# Reading a nanobody interface on a cyanobacterial ferredoxin domain

A glutamate sits on a loop just past a helix, offering a negative charge beside a patch of leucines and valine. It marks our site on a (2Fe-2S) ferredoxin domain-containing protein from unclassified Cyanobacteriota.

Target: MGCSNKIIVCTRGKSCKKKDSPKVFKRLKKLIEESELENVFKVSSSDCFGLCKHGPVVRLKPDGLSYGGVNKDDCGEILSRHAKRRKPIKRLLLKKAR

Starting nanobody: QVQLQESGGGLVQPGGSLRLSCTASESDFLIGSMGWYRQISGKERELVARIYLYKPRIDYSDSVKGRFTITRDNTKNTVYLQMNSLKRGDTAVYYCNARVIRGDSLEDIWGQGTQVTVSS

Every structure and outcome here is a model's prediction, not a laboratory measurement. Numbering runs sequentially along each chain rather than following an antibody scheme.

That glutamate is target E36, initially met by binder Y52, K55 and R57 in CDR2. CDR1 lies against target S80 and K84, while CDR3 reaches target R27, L31 and G76. Each mutant is built on and compared with the current lead, beginning with this nanobody.

## Y54->R/D104->W

Problem: What happens if CDR2 gains a charge through Y54->R and CDR3 gains bulk through D104->W?

Solution: The mutant ranks far lower. Y54 had rested on target L37 and V40, and D104 had paired with target K72. No reliable pose emerges, so neither mutation can be singled out.

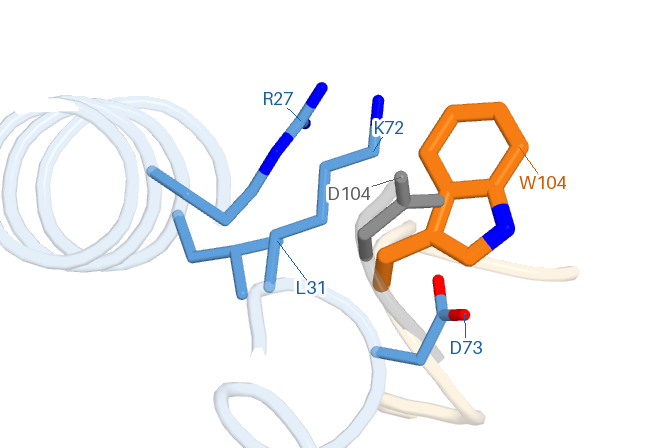
D104->W beside target R27, K72 and D73, with the old side chain gray, the new one orange and target residues blue. The close-ups each come from a single predicted structure, whose polar contacts are dashed; the text follows the consensus of the predictions, so the two can differ.

## D28->E/I58->E/D104->P

Problem: How do glutamates at 28 and 58 fare alongside proline at 104?

Solution: The calculation favors them, making this the current lead. P104 keeps the backbone hydrogen bond to target R27 and packs against target D73. Relieving repulsion from D73 may outweigh the lost salt bridges to target K72 and R86. Binder E58 makes no lasting contact.

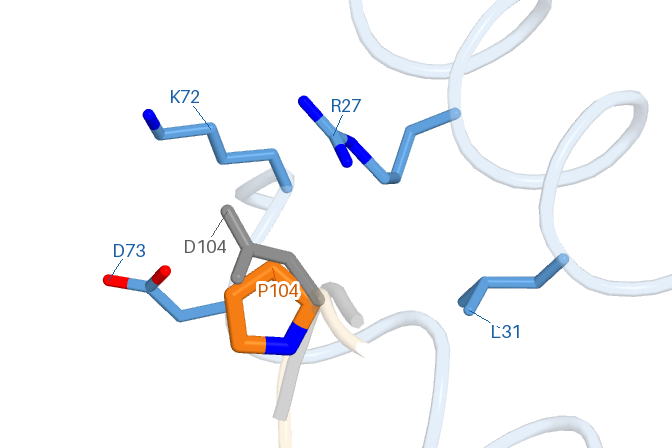
D104->P near target R27, K72 and D73.

## P56->W/G103->A

Problem: Is there room for tryptophan at 56 and alanine at 103?

Solution: A large predicted loss follows, with no dependable pose. P56 only grazed target N39, but G103 hydrogen-bonded to target G76, backbone to backbone. A methyl group might disturb that close approach, though the tryptophan could also be responsible.

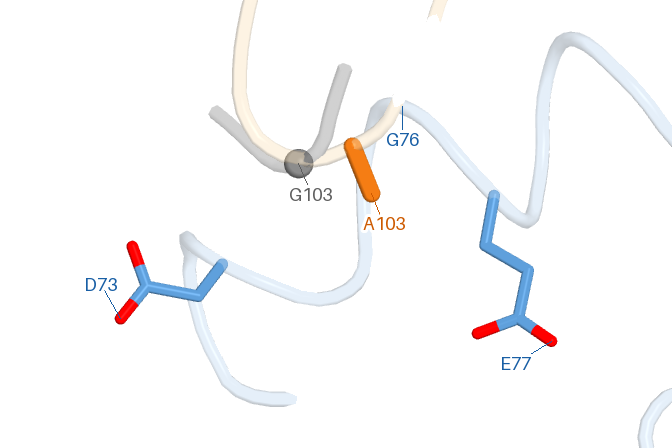
G103->A with target D73, G76 and E77.

## E28->D/K55->R

Problem: Do the charge-preserving mutations E28->D/K55->R matter?

Solution: The ranking hardly moves, and the current lead stays. D28 regains the salt bridge to target R86, while R55 keeps the bridge to target E36 and drops the one to E38.

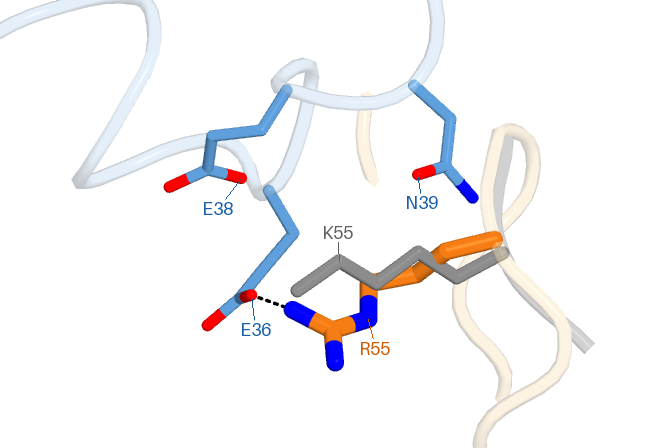
K55->R beside target E36, E38 and N39.

## S27->R/Y52->H

Problem: What do arginine at binder position 27 and histidine at 52 bring?

Solution: This pair ranks lower. The backbone hydrogen bond at 27 shifts from target K84 to R86, and H52 hydrogen-bonds to target E36 instead of packing there. Binder E28 and I101 lose contacts with target S80 and L31 respectively, which may explain the drop.

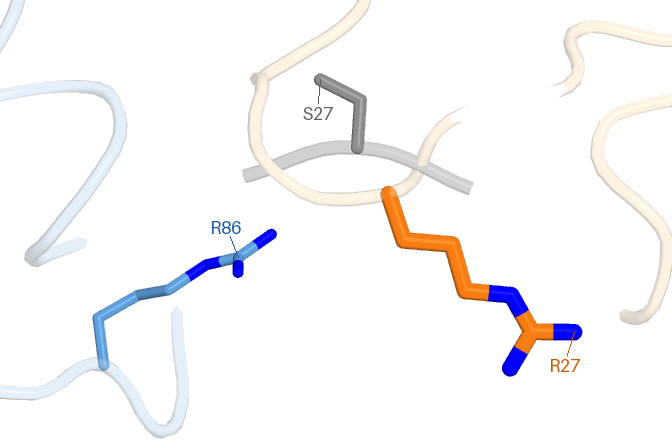
S27->R near target R86, with the old binder overlaid on the new pose.

## G32->Y/K55->S/I101->S

Problem: Suppose 32 becomes tyrosine while 55 and 101 become serine?

Solution: The calculation strongly disfavors this and cannot place the binder reliably. Serine cannot reproduce K55's salt bridges or I101's bulk against target L31, and tyrosine may crowd target S35.

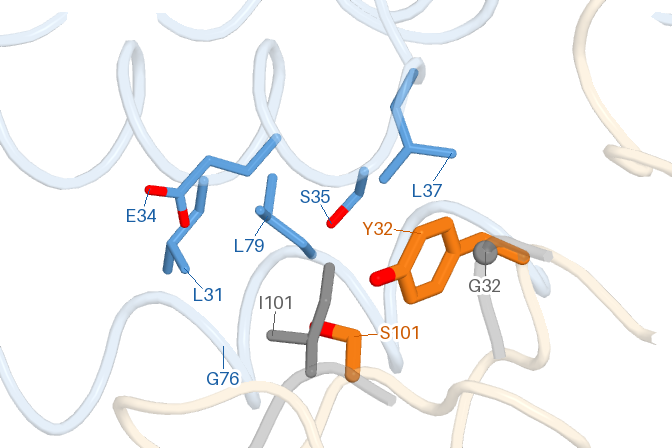
I101->S and G32->Y among target L31, S35, L37 and G76.

## R57->K/I101->V

Problem: What about the smaller relatives, lysine at 57 and valine at 101?

Solution: The prediction is essentially unchanged, so neither is carried forward. K57 still pairs with target E36. V101 retains target L31 and G76 but releases S35, suggesting that isoleucine's full length is dispensable.

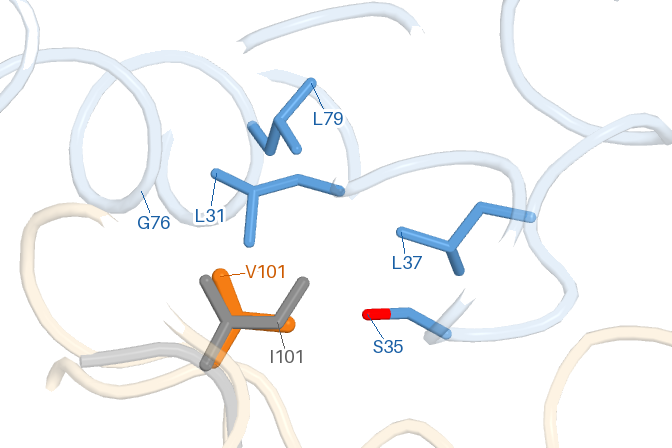
I101->V facing target L31, S35 and G76.

## G32->T/Y52->P

Problem: How does the site respond to threonine at 32 and proline at 52?

Solution: The mutant ranks higher and becomes the current lead. T32 packs against target S35, which glycine scarcely reached, and P52 still touches target E36. Binder R50 takes over the E36 salt bridge from K55 and R57, and I101 reaches target L79. The smaller proline may give R50 access, but the mutations are not separated.

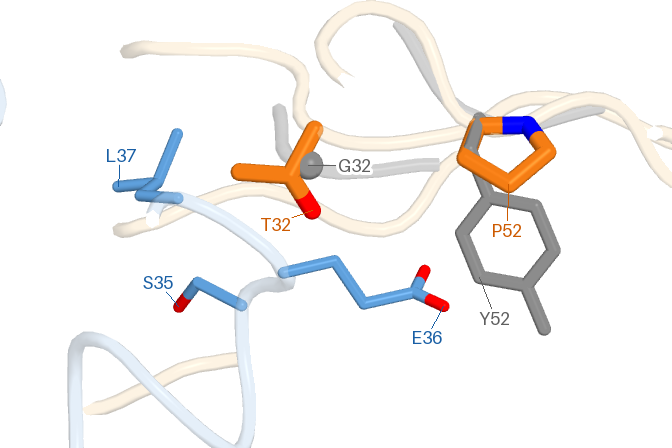
Y52->P and G32->T along target S35, E36 and L37.

## T32->S/S33->R/K55->Y

Problem: What if T32->S/S33->R/K55->Y moves a positive charge from CDR2 to CDR1?

Solution: It is expected to be a much weaker binder. R33 pairs with target E36, but binder R50 and P52 lose their hold on it. Y55 gives up the salt bridge to target E38 and lies against N39, while S32 still meets target S35. The new ion pair apparently cannot repay these losses.

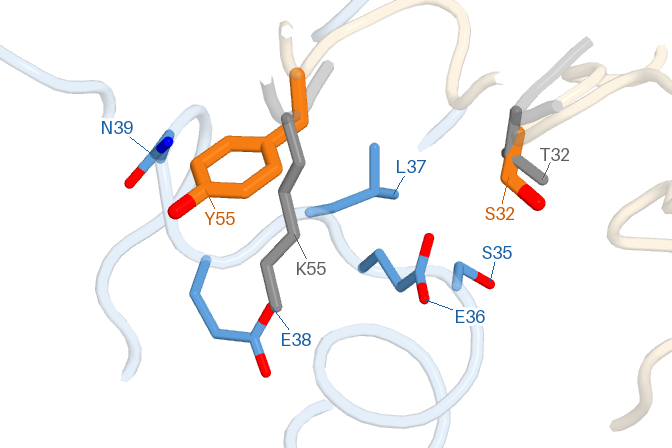
K55->Y and T32->S along target S35 through N39.

## L30->I/T32->N/I101->F

Problem: How do isoleucine at 30, asparagine at 32 and phenylalanine at 101 fit?

Solution: Together they rank far lower. I30 loses leucine's contacts with target L37 and S80, and N32 trades packing for a hydrogen bond to target S35's backbone. F101 reaches target L37 and S80, but binder P104 leaves target R27 and D73, as though the ring displaces CDR3.

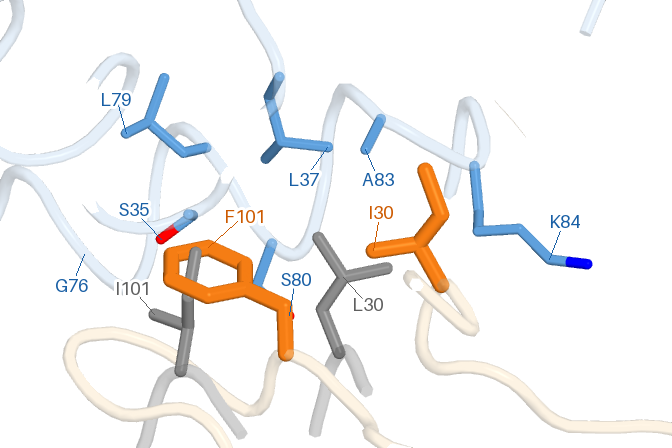
I101->F and L30->I near target L37, L79, S80 and K84.

## Y54->I/I101->N

Problem: What follows from isoleucine at 54 and asparagine at 101?

Solution: The predicted loss is large, and the pose is uncertain. Plausibly, target L37 and V40 miss the tyrosine ring, or an amide suits the surface around target L79 poorly.

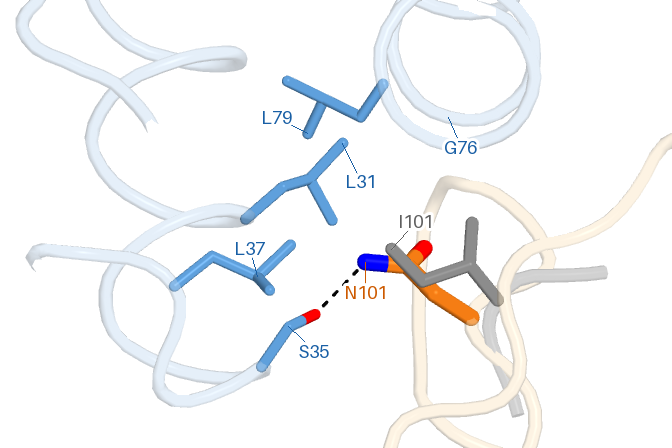
I101->N beside target S35, G76 and L79.

## F29->E/K55->R/I101->T

Problem: Where do glutamate at 29, arginine at 55 and threonine at 101 take us?

Solution: They bring a predicted gain and all enter the current lead. T101 packs against target L31 and G76 and hydrogen-bonds to G76's backbone, a combination that suits a side chain with both methyl and hydroxyl groups. Binder G103 regains its own bond to G76. Where F29 merely brushed target S80, E29 makes a backbone hydrogen bond to K84. R55 pairs with target E36 instead of E38. No mutation can claim the credit alone.

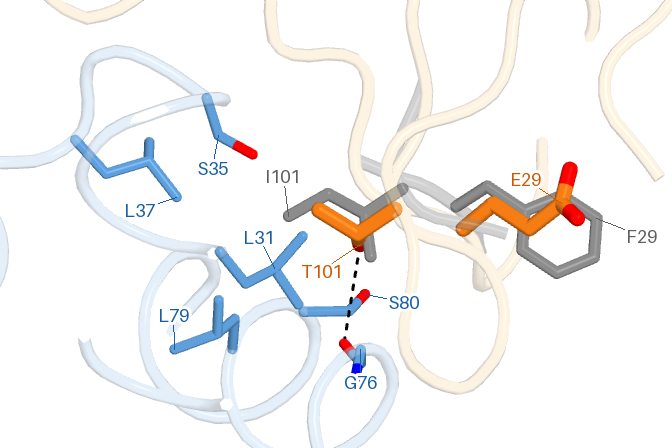
I101->T and F29->E near target L31, G76 and S80.

## P52->Y/T101->I/D108->S

Problem: What if tyrosine returns at 52 and isoleucine at 101, with serine at 108?

Solution: The calculation disfavors it. Position 101 gains packing but loses its hydrogen bond to target G76. Binder R57 replaces R50 at target E36, and L30 loses target L79. Neither residue at 108 steadily touches the target.

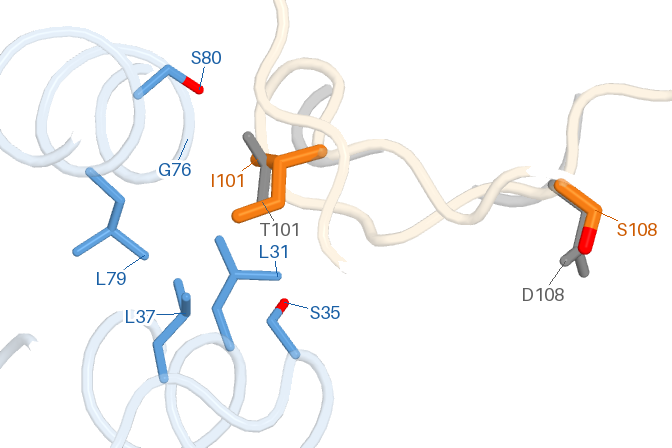
T101->I and D108->S, shown with target L31, S35, G76 and L79.

## T32->V/P52->Y/P104->E

Problem: How does glutamate at 104 fare with valine at 32 and tyrosine at 52?

Solution: This mutant ranks much lower. V32 and Y52 preserve local packing, though binder R50 again loses target E36. E104 pairs with target K72, but forfeits the backbone bond to target R27 and sits near D73, which probably repels it.

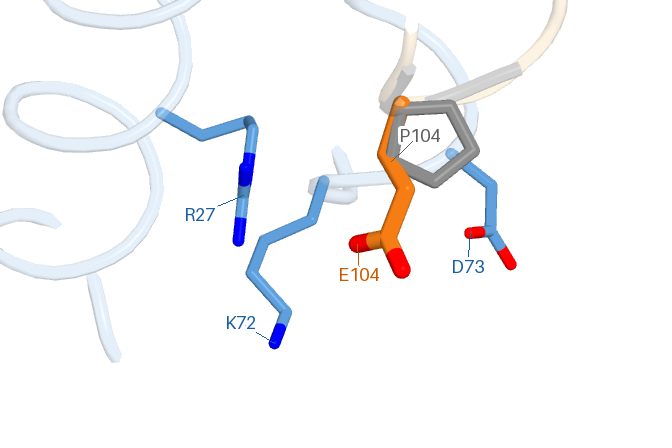
P104->E among target R27, K72 and D73.

## S33->A/P52->Y/T101->I

Problem: What does P52->Y/T101->I do when accompanied by S33->A?

Solution: Again, a weaker binder is expected. Position 33 has no stable contact either way. The threonine's hydrogen bond and R50's salt bridge disappear as before, which points toward the shared mutations.

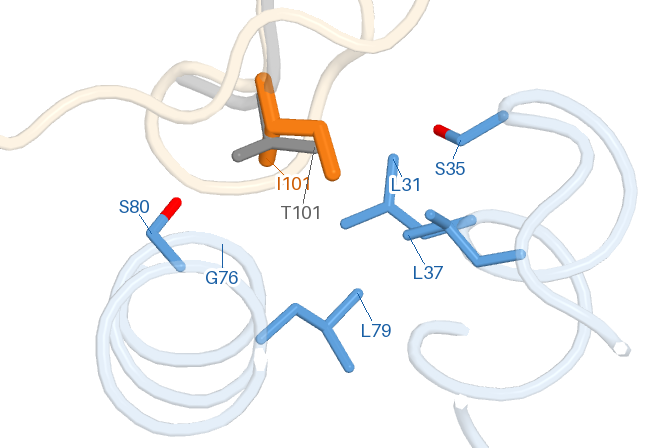
T101->I against target L31, G76 and L79.

## L30->I/S105->W/L106->S

Problem: What comes of redistributing bulk through L30->I/S105->W/L106->S?

Solution: It is heavily disfavored, with no trustworthy pose. L30 had nestled among target L37, L79, S80, A83 and K84, and L106 had covered target E34 and S35. Disturbing either could be costly, as could enlarging S105, which only skimmed target L31.

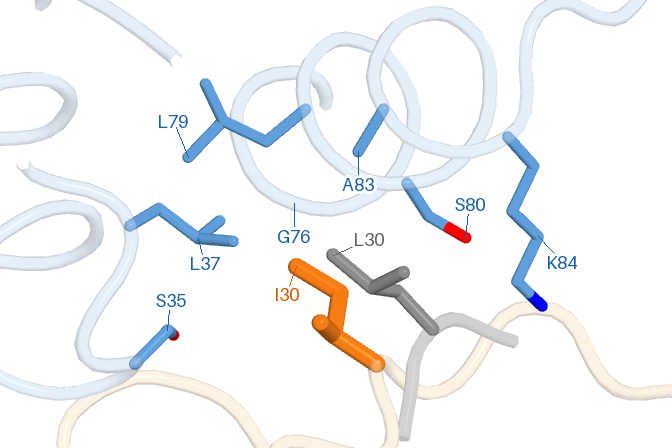
L30->I among target L37, L79, S80, A83 and K84.

## P52->Y/S105->D

Problem: What does aspartate at 105 do alongside tyrosine at 52?

Solution: The result is a large predicted loss. D105 gains a salt bridge to target R27, and Y52 still touches target E36. However, binder R50 loses E36, L30 loses target L79, and T101 loses its hydrogen bond to target G76. These losses seem to outweigh the new pair.

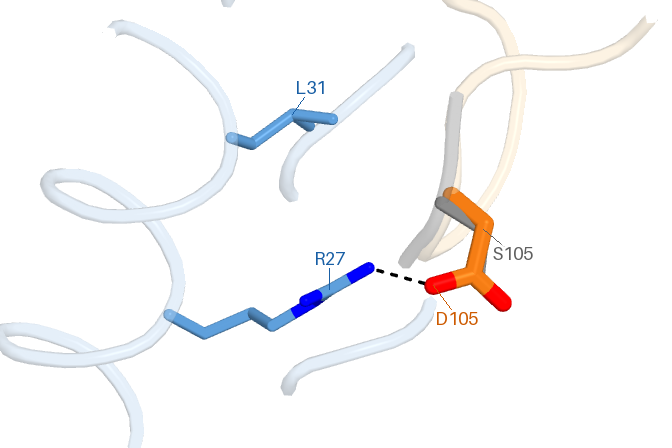
S105->D beside target R27 and L31.

## What this target wants

The best design carries D28->E/F29->E/G32->T/Y52->P/K55->R/I58->E/I101->T/D104->P. It ranks far higher than the start and has a confidently predicted interface.

Final nanobody: QVQLQESGGGLVQPGGSLRLSCTASESEELITSMGWYRQISGKERELVARIPLYRPREDYSDSVKGRFTITRDNTKNTVYLQMNSLKRGDTAVYYCNARVTRGPSLEDIWGQGTQVTVSS

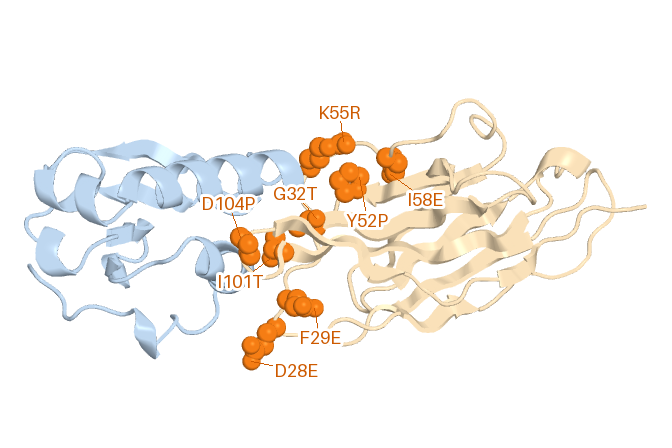
The final complex, with the target pale blue, the binder pale orange and side chains that differ from the start as orange spheres.

Because mutations come in groups, preferences at single positions are inferences. In CDR1, the predictions favor leucine at 30 against target L37 and L79, a compact threonine at 32, and backbone hydrogen bonds to target S80 and K84.

In CDR2, they favor positive side chains at 50 and 55 around target E36, with tyrosine at 54 over target L37 and V40. Proline appears preferable at 52, since every mutant that restores tyrosine loses the R50 salt bridge and ranks lower.

In CDR3, they favor threonine at 101 and glycine at 103 for bonding to target G76, uncharged proline at 104 beside target D73, and leucine at 106.

The predictions argue against acids at 104, large aromatic rings in CDR3, and new salt bridges that come at the expense of existing packing and hydrogen bonds.